# Fitting a minibinder to a bacterial cAMP-binding domain

The target was a bacterial cAMP-binding domain of the kind found in CRP and in regulatory subunits of cAMP-dependent protein kinases. Its binding site combined a largely hydrophobic helical face with neighbouring strands and loops bearing several charges.

Target sequence: MRLQDINITAGPLFIGLTNEDAITILERCTTVIKVYAKGEYIVRQGDPVVQLLLPVSGFVRTEMITKEGNVVEIDFIEALRPLAPAFLFADRNMFPVDVIAAEDTTVYVIDRIKWLSEMNANERLLLNFMRLMSNIAVFLSNKVQMMSIKSLKGKLALFILENTRPQTPSFRLSRTLTQLAEHFGVQRPSLSRTIGELVSDGVIEWNKKEIRVLDRFKLECLI

The binder was a 65-residue protein with three helices.

Starting sequence: SELEKLLKELQELVEQVEKGKDSKKVLEKIVKVISKLIDIIQDGDPDGFTEEDRIILISILFKGR

All structures and binding changes here were computed rather than measured. Each variant was built on the best design so far, the incumbent, and compared with it. Mutations always refer to the binder, and the residues they touch belong to the target.

## The third helix and its adjoining loop

The first variant was F49V + I60N. Loop residue Phe49 had rested on target Val144 and Met147, and third-helix Ile60 on Phe139, Leu140 and Lys143. The modelled interface deteriorated sharply. Val49 kept only Met147, and Asn60 only Phe139. A polar amide probably suited this greasy patch poorly, though the mutations were not tested separately.

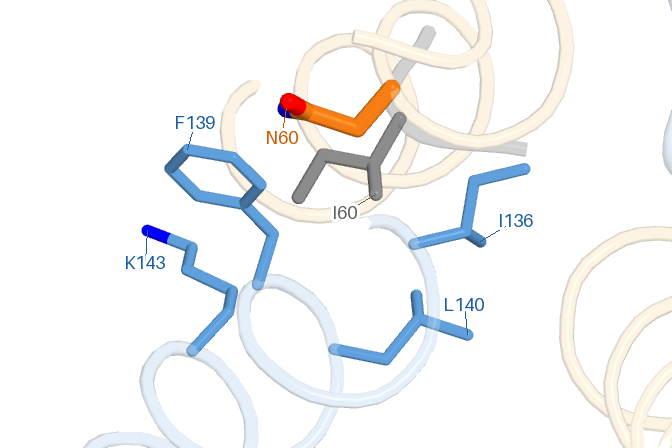
I60N beside target Phe139, Leu140 and Lys143, with the old side chain gray, the new one orange and target residues blue. Only one of the repeated predictions is pictured each time, with dashes for its possible hydrogen bonds; the text goes by what most predictions agree on, which may be fewer bonds.

Next came G48L + F49T + F62Q. Gly48 had grazed target Lys150, Phe49 lay on Val144 and Met147, and Phe62 filled a pocket including Ile77, Leu83, Phe95 and Val97. The combination was expected to hurt. Leu48 brushed Met147 and Thr49 had no steady partner. Gln62 retained the backbone hydrogen bond to Ala84 but packed only against Val97, suggesting an underfilled pocket.

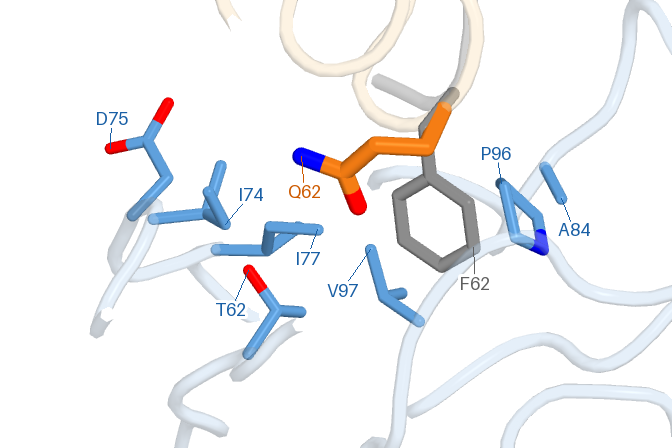
F62Q among target Thr62, Ile77, Ala84 and Val97.

I38V + L57K + I60L changed second-helix Ile38, which touched target Phe87, along with Leu57 and Ile60, which together covered Phe139, Leu140, Lys143, Val144 and Met147. It was predicted to diminish binding greatly, and no reliable bound arrangement emerged. Burying a lysine near target Lys143 was one plausible cause.

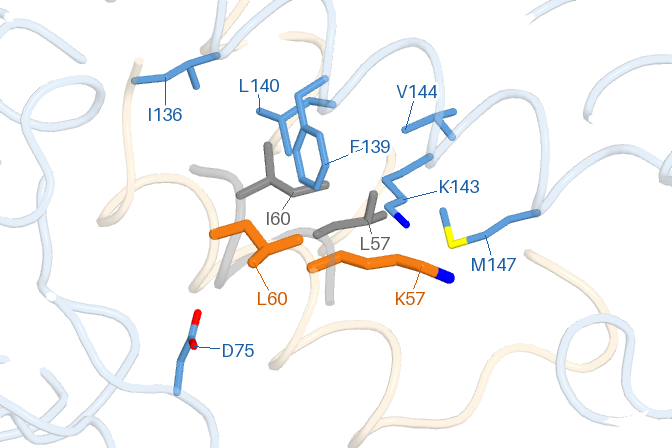
I60L and L57K near target Leu140, Lys143 and Val144.

In E4P + R54F + I56V, Glu4 had barely reached target Ser148, Arg54 sat near the like-charged Lys67, and Ile56 lay against Lys143 and Met147. The modelled interface deteriorated severely, leaving the binder's placement uncertain. Proline may have disturbed the first helix, but there were no dependable contacts to explain the result.

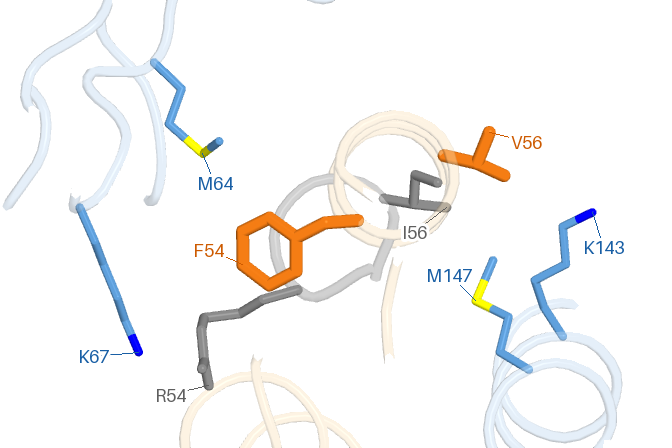
I56V and R54F near target Lys67, Lys143 and Met147.

## Along the target's helical face

L7K + D43Y + L61F replaced first-helix Leu7, against target Leu140, Ser141 and Val144; Asp43, salt-bridged to Arg92; and Leu61, against Phe87 and Leu140. This was expected to hurt badly, and again no convincing complex formed. A buried charge, a missing salt bridge or crowding could each have contributed.

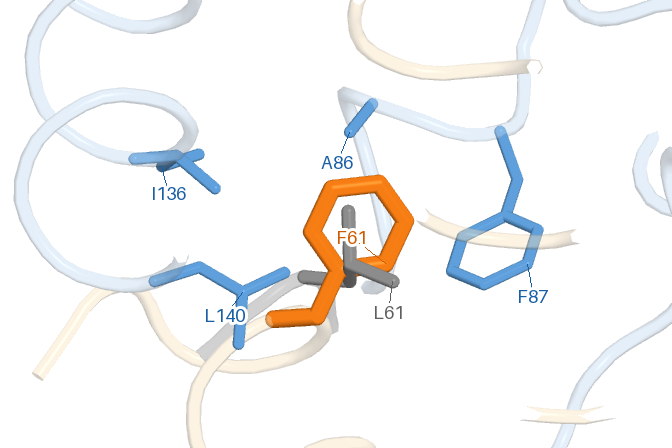
L61F beside target Phe87 and Leu140.

V17F + F49L altered Val17, which met target Met130 from the first helix, and Phe49, on Val144 and Met147. Predicted binding stayed about level, and the incumbent remained. Phe17 added Leu126, while Leu49 lost steady contact and binder Lys24 and Val26 also lost partners. Gains and losses may have cancelled, or the loop contact mattered little.

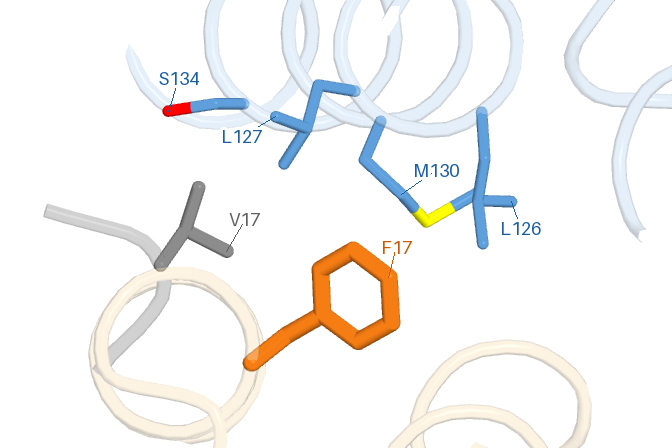
V17F near target Leu126 and Met130.

## The second helix and its neighbours

Before L7W + L27V + Q42T, Leu7 had touched target Leu140, Ser141 and Val144, Leu27 had covered Phe129 and Met130, and Gln42 had packed against and hydrogen-bonded to Arg92. The variant was predicted to diminish binding. Trp7 added Gln145, but first-helix contacts shifted, Val27 lost Phe129, and Thr42 kept only the hydrogen bond. The smaller second-helix side chains probably gave up useful packing.

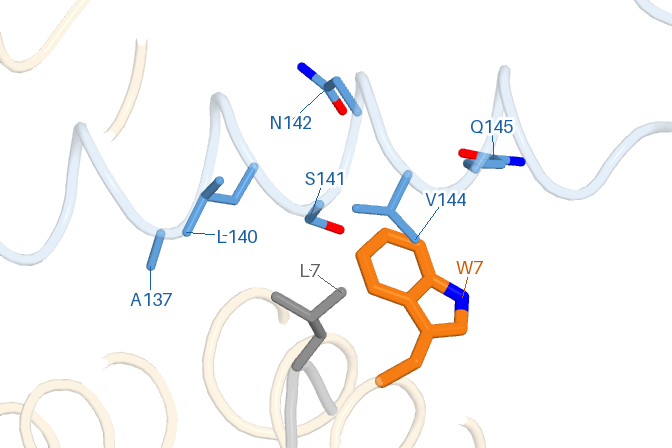
L7W against target Leu140, Ser141, Val144 and Gln145.

I34M + Q42M changed two second-helix residues: Ile34, on target Ala86 and Met133, and Gln42, on Arg92. The modelled interface improved, making this the incumbent. Met34 touched Ala86 and Ile136, Met42 traded the hydrogen bond for packing across Arg92 and Pro96, and binder Ile38 gained Ala86. Flexible, unbranched methionines seemed to reach more nonpolar surface, though neither could be credited alone.

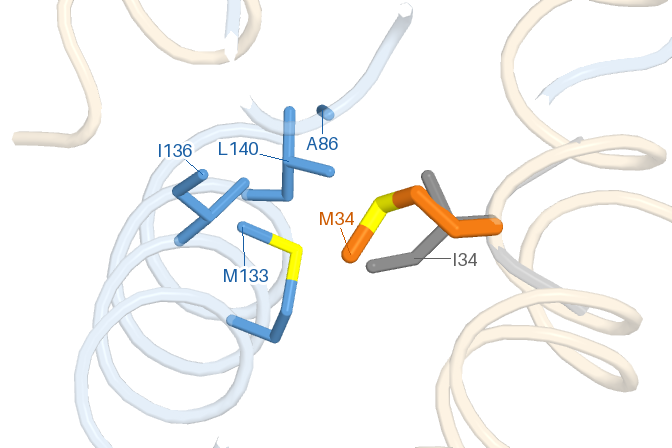
I34M among target Ala86, Met133 and Ile136.

## Across the strands and loops

I38Q + R54D + K63D followed. Ile38 now packed on target Ala86 and Phe87, Arg54 lay near Lys67, and Lys63 touched Ile77 and formed a salt bridge with Asp75. A steep fall in binding was predicted. Gln38 hydrogen-bonded to the Ala86 backbone, Asp54 found no steady partner, and Asp63 paired with Arg81 but faced the negative Asp75. The new polar bonds apparently could not offset repulsion and lost packing.

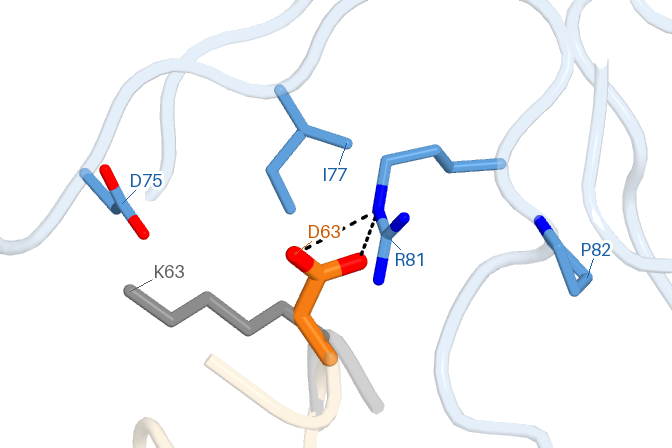
K63D near target Asp75, Ile77 and Arg81.

V31A + F62P replaced Val31, on target Phe89, and Phe62, in the pocket around Ile77 and Phe95. The pair was expected to hurt substantially. Ala31 scarcely reached Phe89, while Pro62 kept just Val97 and the Ala84 backbone bond. Both likely left gaps, and proline may also have strained the helix's end.

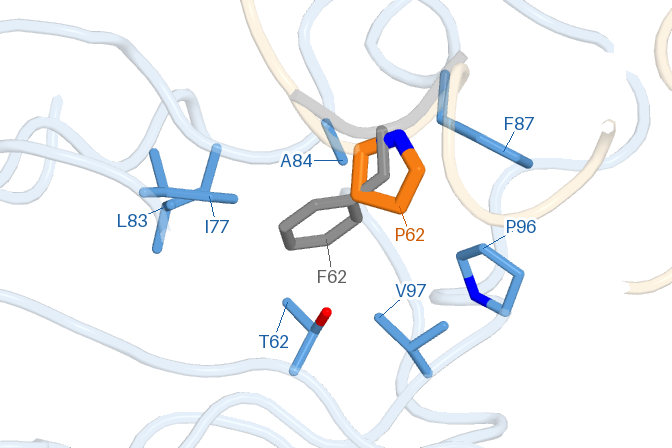
F62P among target Ile77, Leu83, Ala84 and Val97.

With V14Y + I58Y, tyrosines replaced Val14, against target Ser134, and Ile58, against Met64 and Pro96. The modelled interface deteriorated dramatically. Both rings kept the old partners, but binder Ser23, Leu27 and Met34 each lost a contact. Perhaps the extra bulk pried the second helix away.

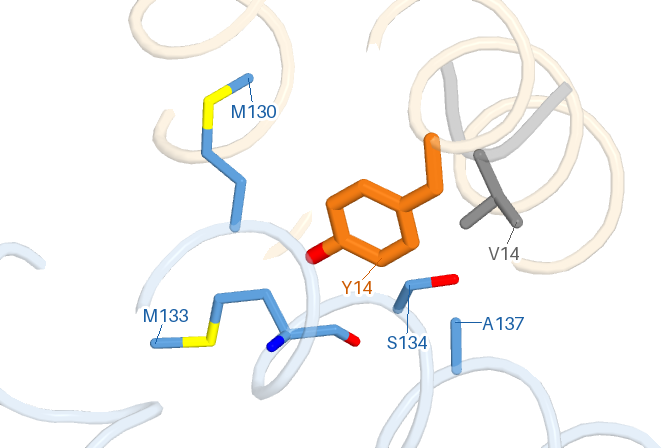
V14Y near target Met130, Met133 and Ser134.

## The start of the second helix and the rim

In S23L + L27F + D53Q, Ser23 had touched target Leu126 and Met130, Leu27 those two plus Phe129, and third-helix Asp53 had rested on Met147. The trio was predicted to boost binding and became the incumbent. Leu23 met Glu123 and Met130, Gln53 stayed on Met147, and Phe27 extended its reach to Phe89 and Met119. The ring plausibly filled a hydrophobic hollow, consistent with the earlier setback involving the smaller Val27, although neither mutation was isolated.

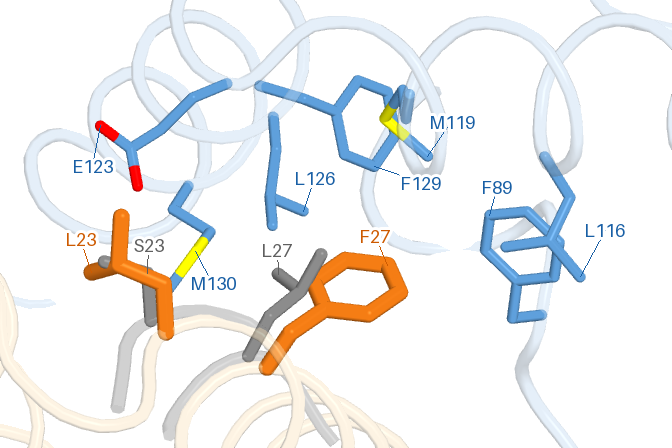
L27F and S23L near target Phe89, Met119, Glu123, Phe129 and Met130.

D39N + F49L changed Asp39, which only skimmed target Arg92, and Phe49, still on Val144 and Met147. It was expected neither to help nor to hurt, and was set aside. Asn39 remained marginal, binder Ser35 gained a hydrogen bond to target Asp91, and Leu49 again lost contact. The loop's ring seemed dispensable.

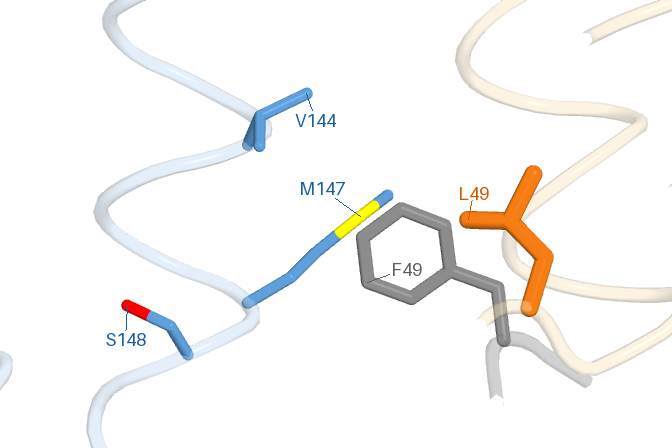
F49L near target Val144 and Met147.

For I30M + D45E + I55M, the old partners were target Met133 for Ile30, none for loop residue Asp45, and Ile74 for Ile55. The modelled interface held about steady, so the incumbent stood. Met30 added Met130, Glu45 stayed unengaged, and Met55 moved to Met64, Thr66 and Val72. These swaps probably exchanged comparable packing.

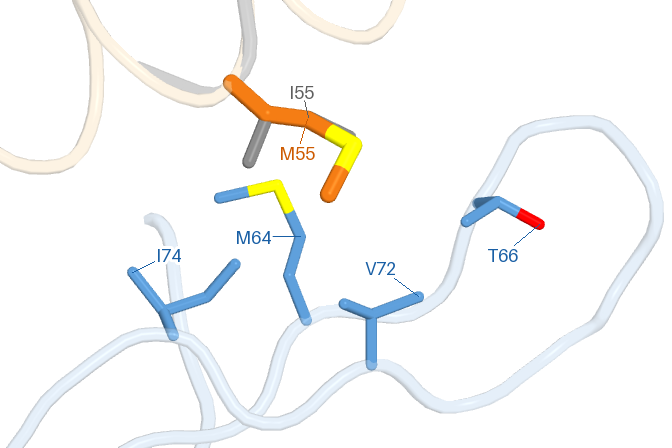
I55M among target Met64, Thr66, Val72 and Ile74.

E4A + K24L + D39P replaced Glu4, which grazed target Val144 and Ser148; Lys24, on Asn120; and Asp39, at the fringe of Arg92. Predicted binding was essentially unchanged, and the mutations were not kept. Ala4 had no steady contact, Leu24 switched to Leu126, and Pro39 still skimmed Arg92. Their peripheral locations may explain the tolerance, despite some lost second-helix packing.

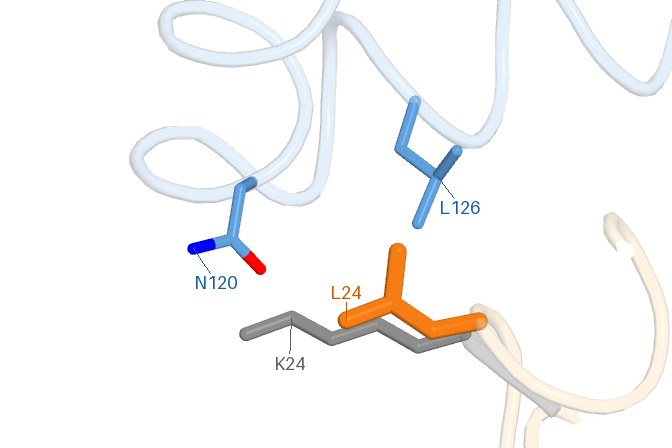
K24L near target Asn120 and Leu126.

## The tip of the third helix

L61Y + F62H altered Leu61, on target Phe87 and Leu140, and the pocket residue Phe62. It was predicted to diminish binding heavily. Tyr61 added Ala86, which binder Met34 and Ile38 both lost, hinting at crowding. His62 kept Thr62, Ala84, Phe95 and Val97 but lost Ile77, Leu83, Pro96 and Val99. Its smaller, polar ring was probably a poor filler.

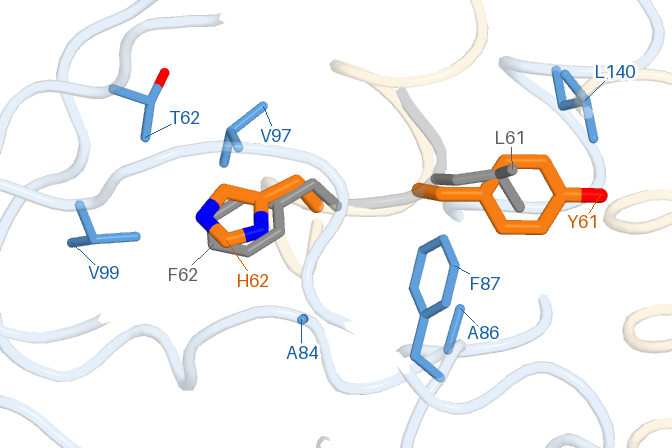
F62H and L61Y near target Thr62, Ala84, Phe87, Val97 and Leu140.

## What this target wants

The best design carried S23L + L27F + I34M + Q42M + D53Q. Its interface was modelled confidently, and its predicted binding far exceeded that of the start.

Final sequence: SELEKLLKELQELVEQVEKGKDLKKVFEKIVKVMSKLIDIIMDGDPDGFTEEQRIILISILFKGR

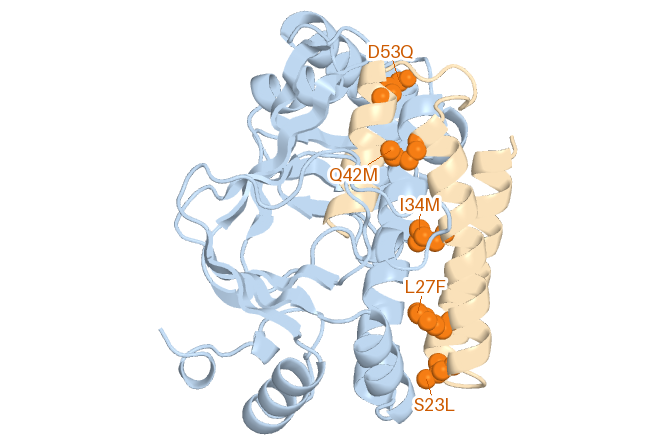
The final complex, with the target pale blue, the binder pale orange and the mutated side chains as orange spheres.

The predictions favored broad, well-fitted hydrophobic packing, with the caveat that every variant combined mutations. At binder position 62 they favored phenylalanine in the pocket around target Ile77 and Phe95: all three variants replacing it fared worse. They also favored retaining aliphatic residues at binder positions 7, 38, 57, 60 and 61, against target Phe87 and the Phe139 to Met147 face, and Lys63 opposite target Asp75.

The gains came with longer or larger nonpolar side chains on the binder's second helix: Leu23 and Phe27 around target Met130, Met34 beside Ile136, and Met42 across Arg92 and Pro96. Binder positions 24, 30, 39, 49 and 55 appeared more forgiving. The predictions argued against polar or charged groups in the hydrophobic core, smaller residues at 27, 31 or 62, and bulky rings at snug positions such as 14, 58 and 61.